Designing a minibinder against Naegleria peptidyl-tRNA hydrolase

A proline in a helix of the target, peptidyl-tRNA hydrolase from Naegleria, marks the site: its nonpolar ring lies against both the second and third helices of an 86-residue starting minibinder. All effects on binding described here, like the structures behind them, come from a predictive model and not from experiments.

Target sequence: MSENQSTSEPQLPPQANATIDTIVQYIVIRRDLMQPPYSYAIGSIVSQGSHASVSIISESLLIDKDPITLNYVDANAIHQMHTIVLECPSEKQLLSLRDDLDKNQMKYKLWVEQPENIPTSIALKPYPRSLVAKFVKKFKLFK

Starting binder: SDDDYTLDQVIAFLQYLIALYKKEYGEQVQLLAYALQYIQLKAERGEPLSIREALGIIKYSLGEMGIKVENIREEFEAFLKRLAAQ

Modelled complex:
Amino acid sequence: MSENQSTSEPQLPPQANATIDTIVQYIVIRRDLMQPPYSYAIGSIVSQGSHASVSIISESLLIDKDPITLNYVDANAIHQMHTIVLECPSEKQLLSLRDDLDKNQMKYKLWVEQPENIPTSIALKPYPRSLVAKFVKKFKLFK
Amino acid sequence: SDDDYTLDQVIAFLQYLIALYKKEYGEQVQLLAYALQYIQLKAERGEPLSIREALGIIKYSLGEMGIKVENIREEFEAFLKRLAAQ
């Protein structure tokens, strides 16, 4: 009997139409970090998002064994990652997002930059866009 | 004890769970669908994935849907018992 998996037929057809919902990783970074008194350079902004992203991906893979993240980083998928970087105005909006994500049991990392102890960014784990877009709709792309 | 089972049996169980929850949970059932995709990929490639690990992945995905399962192994074994009775 073939490669096995003949038992999938009575179920819904998960793969035939799976292309309609993209797995994305959203990263939200505070825009006000670029202004006084913080005055972060662009490279520092990129570093904040990178810290948050690596942290949540590592936690999702090493601790949670999250199947969405496992698929996202599979060797055949690494060239097709969708990362969307959004801005929020200040710490207040960043922490409000954190609270919304906590209330809905979403998985994310809030990055707190040391030694200054400044919350700078949130990276969600990879999710199908339809399950996550509602939390970040109000934020614009970080330009 | 995990040696008594196969990934094909876990896949059948997961397909059953997807069907069971599709109506009530709508789009969230995608969380189980990605678990299925991953486990199927491991089986197709002949890559190691223990029964304990596979059931743990299913339990985690159910938890993301807000479905708490006290003992995922017992649910799996009950499913297999029903299937064998047919």
């Amino acid at each position: 009997m073939s490669e096995n998996q003949s038992t999938s037929e009575p179920q819904l057809p998960p793969q035939a139409n799976a292309t309609i919902d993209t797995i994305v990783q959203y990263i939200v970074i505070r825009r006000d970090l670029m202004q006084p008194p913080y005055s972060y350079a662009i490279g520092s902004i990129v570093s904040q998002g990178s810290h948050a992203s690596v942290s949540i991906i590592s936690e999702s893979l090493l601790i949670d064994k999250d199947p969405i993240t496992l698929n996202y980083v599979d060797a055949n998928a690494i060239h097709q990652m969708h990362t969307i970087v959004l801005e929020c105005p200040s710490e207040k909006q960043l922490l409000s997002l954190r609270d919304d994500l906590d209330k809905n049991q979403m998985k994310y990392k809030l990055w707190v930059e040391q030694p200054e102890n400044i919350p700078t960014s949130i990276a969600l784990k990879p999710y199908p866009r339809s399950l996550v877009a509602k939390f970040v709709k109000k934020f614009k792309l970080f330009k | 004890s995990d040696d008594d089972y196969t990934l094909d049996q876990v896949i059948a169980f997961l397909q059953y769970l997807i069907a069971l929850y599709k109506k009530e949970y709508g789009e969230q059932v995608q969380l189980l669908a990605y678990a299925l995709q991953y486990i199927q990929l491991k089986a197709e490639r002949g890559e190691p994935l223990s029964i304990r690990e596979a059931l743990g992945i299913i339990k985690y995905s159910l938890g993301e849907m807000g479905i708490k399962v006290e003992n995922i192994r017992e649910e799996f074994e009950a499913f297999l018992k029903r299937l064998a009775a047919q």

Each candidate carries one or more substitutions in the working design, the best binder so far, and is compared with it.

1. What does Q15K do, putting a positive charge on the binder's first helix? Prediction: it is beneficial. The glutamine rests against target Q11, whereas the lysine finds no lasting partner, and the binder shifts on the target. The gain may come from that repositioning, since no contact of the lysine explains it. Q15K enters the working design.

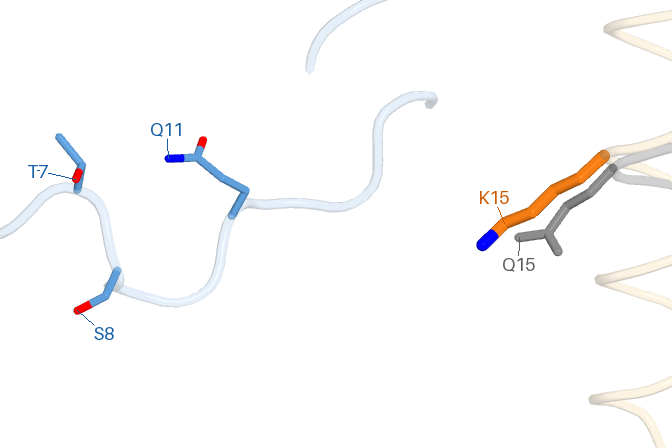
Binder Q15K near target T7, S8 and Q11, with the old side chain in gray, the new one in orange and target residues in blue. Only one of the repeated predictions is pictured each time, with dashes for its possible hydrogen bonds; only those that persist from model to model count as bonds in the text.

2. How about L36D, which trades a hydrophobic side chain for an acid on helix 2? Prediction: this candidate outperforms the working design in silico. Neither leucine nor aspartate holds a steady contact with the target, and the binder again settles differently, so the effect may be indirect. L36D is carried forward.

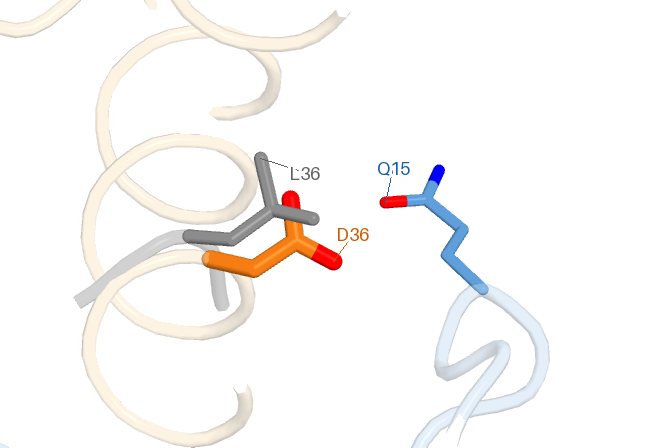
Binder L36D, shown with target Q15.

3. Does reversing a charge farther along helix 2, with E44K, matter? Prediction: the substitution is neutral. Neither side chain engages the target consistently, which probably explains why either charge serves. The working design keeps E44.

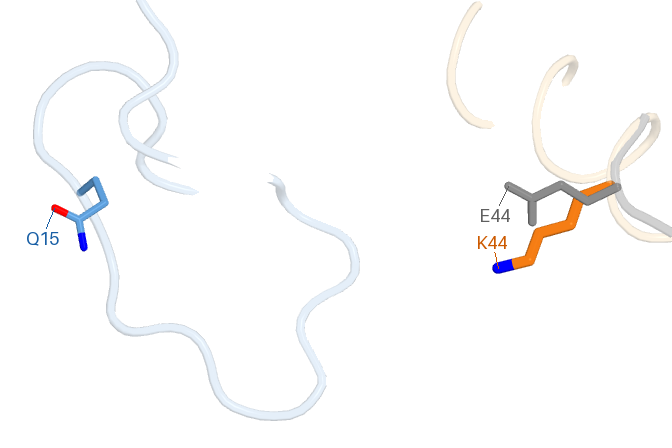
Binder E44K, shown with target Q15.

4. What follows from I57L, which moves the branch point of a side chain on helix 3? Prediction: the candidate is more likely to bind, by the model. Isoleucine touches the target's proline, P67; leucine keeps that contact and also reaches target K65, suggesting that its shape fits this surface better. Elsewhere, binder K15 gains a backbone-to-backbone hydrogen bond with target A16 and a hydrogen bond to target N17, while binder Y16 meets target L12. I57L is kept.

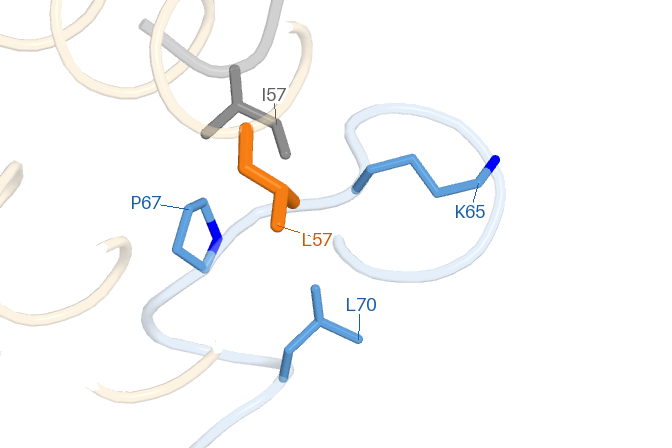
Binder I57L beside target K65, P67 and L70.

5. Suppose the aspartate on helix 2 becomes a small, uncharged serine: what does D36S do? Prediction: it diminishes binding. Aspartate only grazes target N17, and serine has no stable contact. Binder K15 loses its hydrogen bonds to target A16 and N17, and binder Y16 leaves target L12. Since aspartate fares better than both leucine and serine, its charge may help position the binder, though no direct interaction shows how. D36 stays.

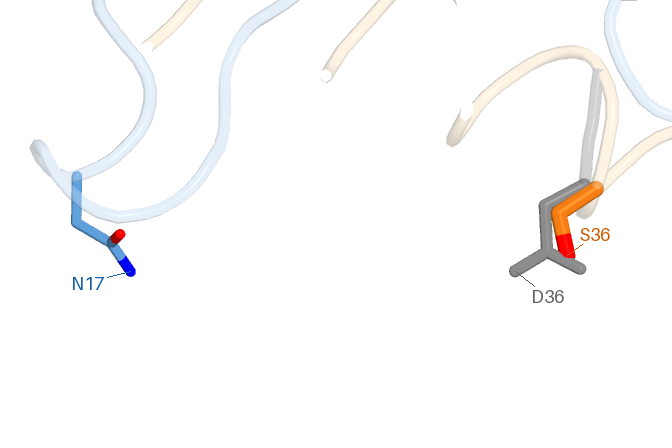
Binder D36S near target N17.

6. What happens when E64P places a proline in helix 3? Prediction: the substitution is strongly deleterious. The glutamate forms a salt bridge with target K125, despite lying near the like charge of target D66. With proline, the model cannot place the binder reliably. Proline removes the charge and also tends to break helices, so either effect could be responsible. The candidate is dropped.

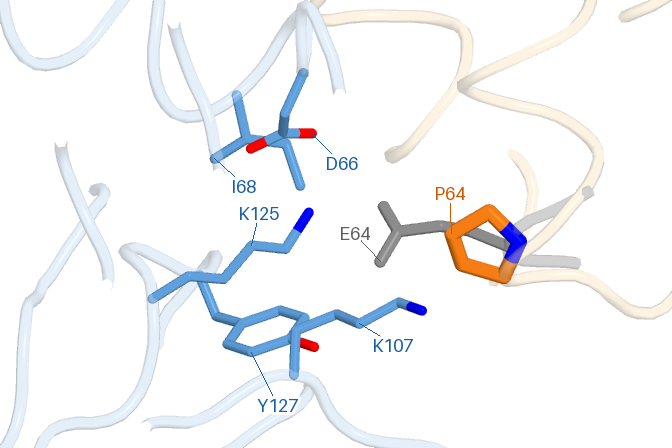
Binder E64P laid onto the earlier design's pose, with target D66, I68, K107, K125 and Y127.

7. On helix 1, how does Y16L fare, replacing an aromatic ring with a smaller aliphatic group? Prediction: binding is essentially unchanged. Tyrosine lies against target L12 and P13, and leucine holds neither. Binder K15 also loses its contacts with target Q15, A16 and N17, while binder Q30 picks up target T19. These helix 1 contacts appear dispensable, so their loss alone may not explain candidate 5. Y16 remains.

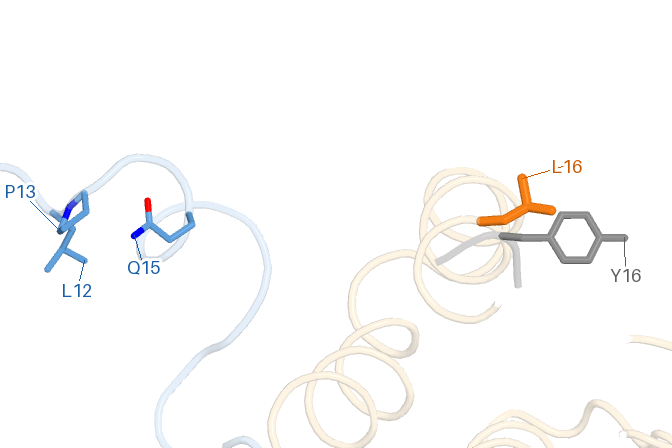
Binder Y16L with target L12, P13 and Q15.

8. What of E64Q, which keeps glutamate's shape but turns the acid into an amide? Prediction: the candidate underperforms in silico by a wide margin. The salt bridge to target K125 disappears, and glutamine merely brushes target K107, K125 and Y127. Binder K15 and Y16 also lose some contacts with the target's N-terminal loop. Glutamine suits a helix well, so the missing negative charge is the likeliest cause shared with E64P. The working design retains E64.

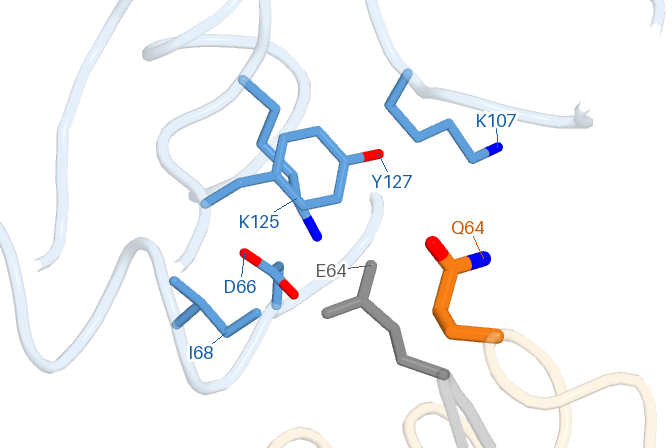
Binder E64Q among target D66, I68, K107, K125 and Y127.

9. What if K15Q now restores the original glutamine on helix 1? Prediction: the reversal is neutral. By now the lysine rests on target Q15 and hydrogen-bonds with target A16 and N17, whereas glutamine only skims the first two. Binder Y16 and A19 lose contacts with the same loop, and binder A33 gains one with target I20. The lysine's earlier advantage seems to depend on the surrounding sequence and pose. K15 is left in place.

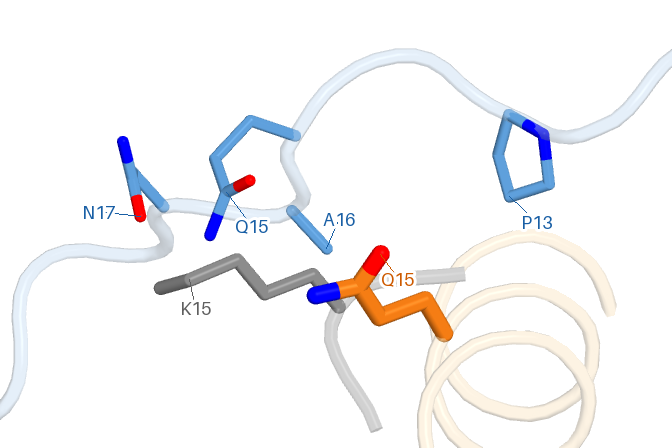
Binder K15Q alongside target P13, Q15, A16 and N17.

10. How does the interface respond to Y34A, which cuts a ring on helix 2 down to a methyl group? Prediction: the substitution boosts binding. Tyrosine contacts target I20, I23, I68, N71 and P128 and hydrogen-bonds to the backbone of target D21. Alanine sits against target P67 and I68 and preserves the backbone hydrogen bond to target N71. Meanwhile binder Y16 and A19 reach target P14 and binder A33 reaches target A18, as some contacts with target L12 and P13 lapse. Perhaps the smaller residue lets the helix seat more comfortably; a side chain that touches much of the target need not be the best fit. Y34A joins the working design.

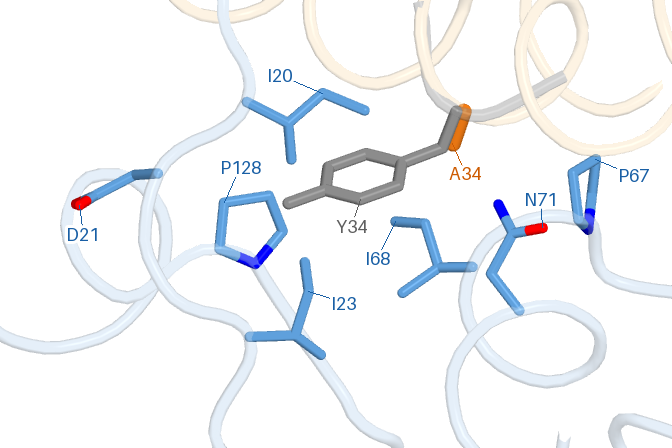
Binder Y34A with target I20, D21, I23, P67, I68, N71 and P128.

11. Does adding an acid early in helix 1, with Q9E, change anything? Prediction: the candidate is about as likely to bind as before. Neither residue makes a lasting contact, so the new charge presumably has little on the target to attract or repel. Q9E is not adopted.

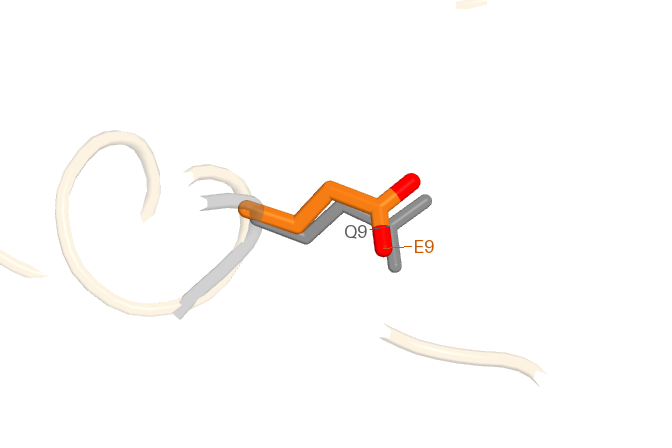
Binder Q9E, with no target residue close enough to be drawn.

12. And Q37H, which exchanges a flexible amide for a polar ring on helix 2? Prediction: the two designs perform alike in silico. Glutamine lies against target I20 and N71 and hydrogen-bonds to the latter. Histidine gives up the packing but keeps a hydrogen bond to N71, which may be what this position chiefly supplies. Binder Q37 stays.

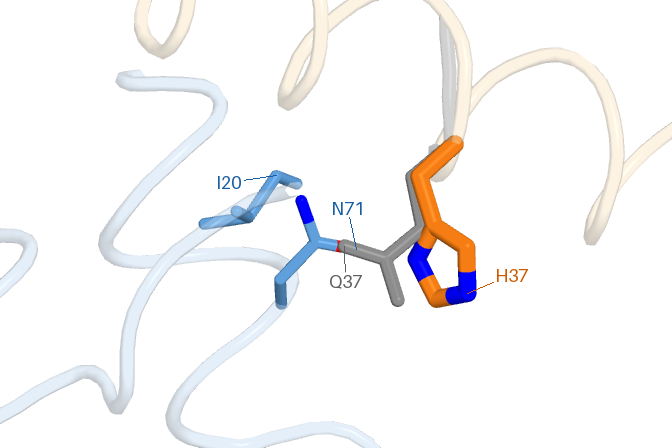
Binder Q37H beside target I20 and N71.

13. What comes of A12K, a long, charged side chain in place of a short one on helix 1? Prediction: there is no appreciable effect on binding. Both residues make only glancing contact with target Q15, so the extra length apparently finds nothing to hold. Binder Y16 slips off target P14 at no evident cost. The working design keeps A12.

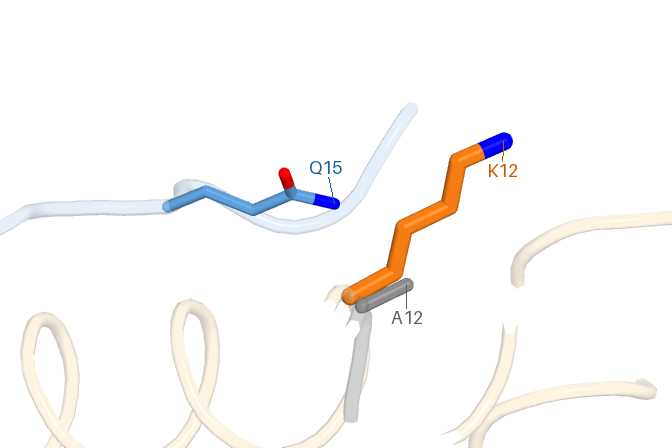
Binder A12K near target Q15.

14. How do three substitutions on helix 2, Q28K+L31Y+Y38I, fare together? Prediction: the combination is beneficial. Lysine at 28, like the glutamine before it, scarcely reaches target L131. Tyrosine at 31 keeps leucine's contacts with target I68 and L131 and adds target Y127. Isoleucine at 38 stays on target L70 and adds target N71. Fuller packing at 31 and 38 is a plausible cause, but no single substitution can be credited. All three are carried forward.

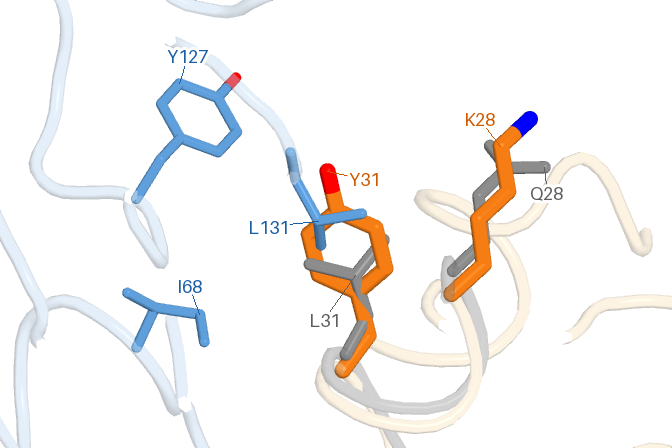
Binder L31Y and Q28K with target I68, Y127 and L131.

15. At the binder's C-terminus, what does shortening the amide side chain with Q86N do? Prediction: it is neutral. Glutamine leans on target L12; asparagine instead touches target Q11 and hydrogen-bonds to its backbone. One loop contact appears to be worth about as much as the other. Q86 is retained.

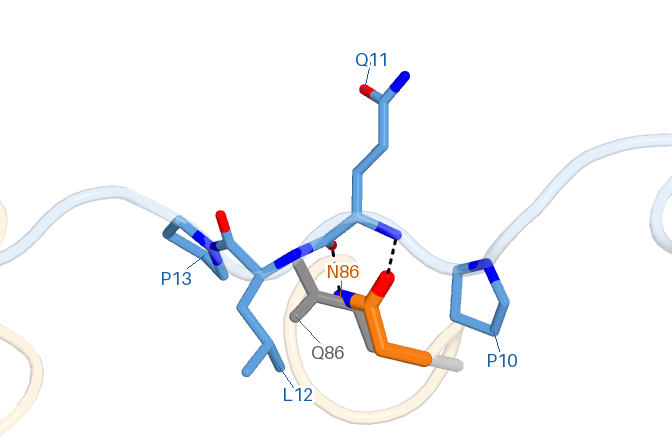
Binder Q86N with target P10, Q11, L12 and P13.

16. What about I18Y+I38A+R82Y, spread across helices 1, 2 and 4? Prediction: by the model, this candidate is less likely to bind. Tyrosine at 18 keeps the contact with target A16 and adds target A18. Alanine at 38 gives up target L70 and N71 for P67. Tyrosine at 82 grazes target Q5 and S6, where arginine has no regular partner. The binder shifts: its A12 meets target L12, its K15 loses the hydrogen bonds to target A16 and N17, and its A19 leaves target Q15. Lost packing at 38 could contribute, but the effects cannot be separated. None of these substitutions is kept.

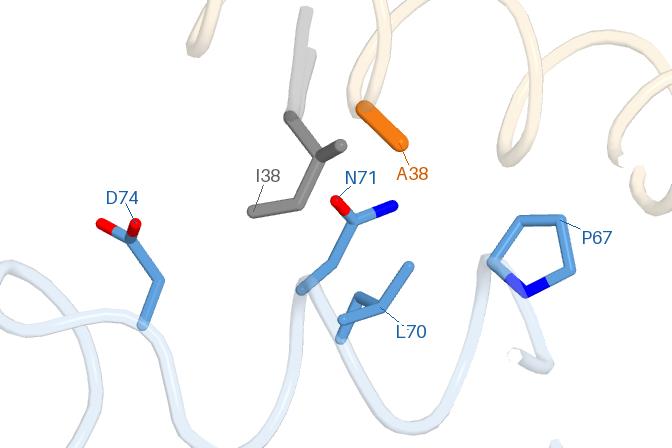
Binder I38A near target P67, L70, N71 and D74.

The best design overall is candidate 14, which differs from the start by Q15K+Q28K+L31Y+Y34A+L36D+Y38I+I57L. It far outperforms the starting binder in silico, and its interface is predicted with confidence.

Final binder: SDDDYTLDQVIAFLKYLIALYKKEYGEKVQYLAAADQIIQLKAERGEPLSIREALGLIKYSLGEMGIKVENIREEFEAFLKRLAAQ

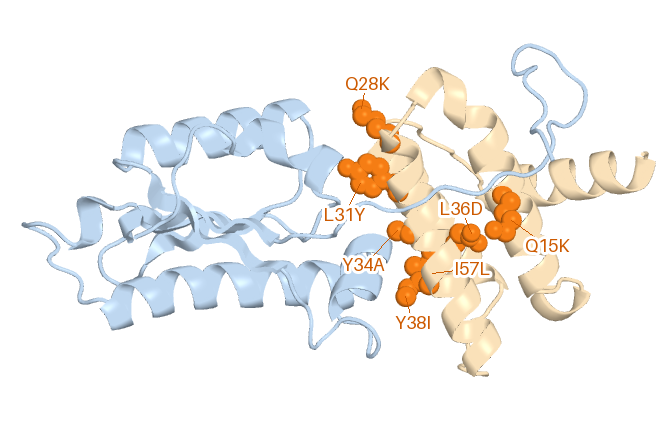
The whole final complex, with the target in pale blue, the binder in pale orange and the side chains that differ from the start as orange spheres.

What, then, does this target want from a binder? The predictions most clearly favor an acid at binder position 64, paired with target K125 even though target D66 is close. Around target P67 and I68 they favor well-fitted nonpolar side chains: alanine over tyrosine at binder position 34, and leucine over isoleucine at 57. Binder Y31 and I38, favored as a set with K28, extend the packing to target Y127 and N71. At binder position 37, either tested hydrogen-bonding partner for target N71 serves.

The modelled interface also includes hydrogen bonds from binder E27 and Q30 to target S130, a salt bridge from binder R45 to target D74, and binder Y60 lying across target D64, D66 and P67, although no candidate tests these. Helix 1 and the C-terminus, which face the target's N-terminal loop, tolerate several substitutions, and aspartate is preferred at binder position 36 despite having little direct contact. The predictions argue against returning that position to leucine or changing it to serine, against restoring the bulky ring at 34, and above all against removing the negative charge at 64.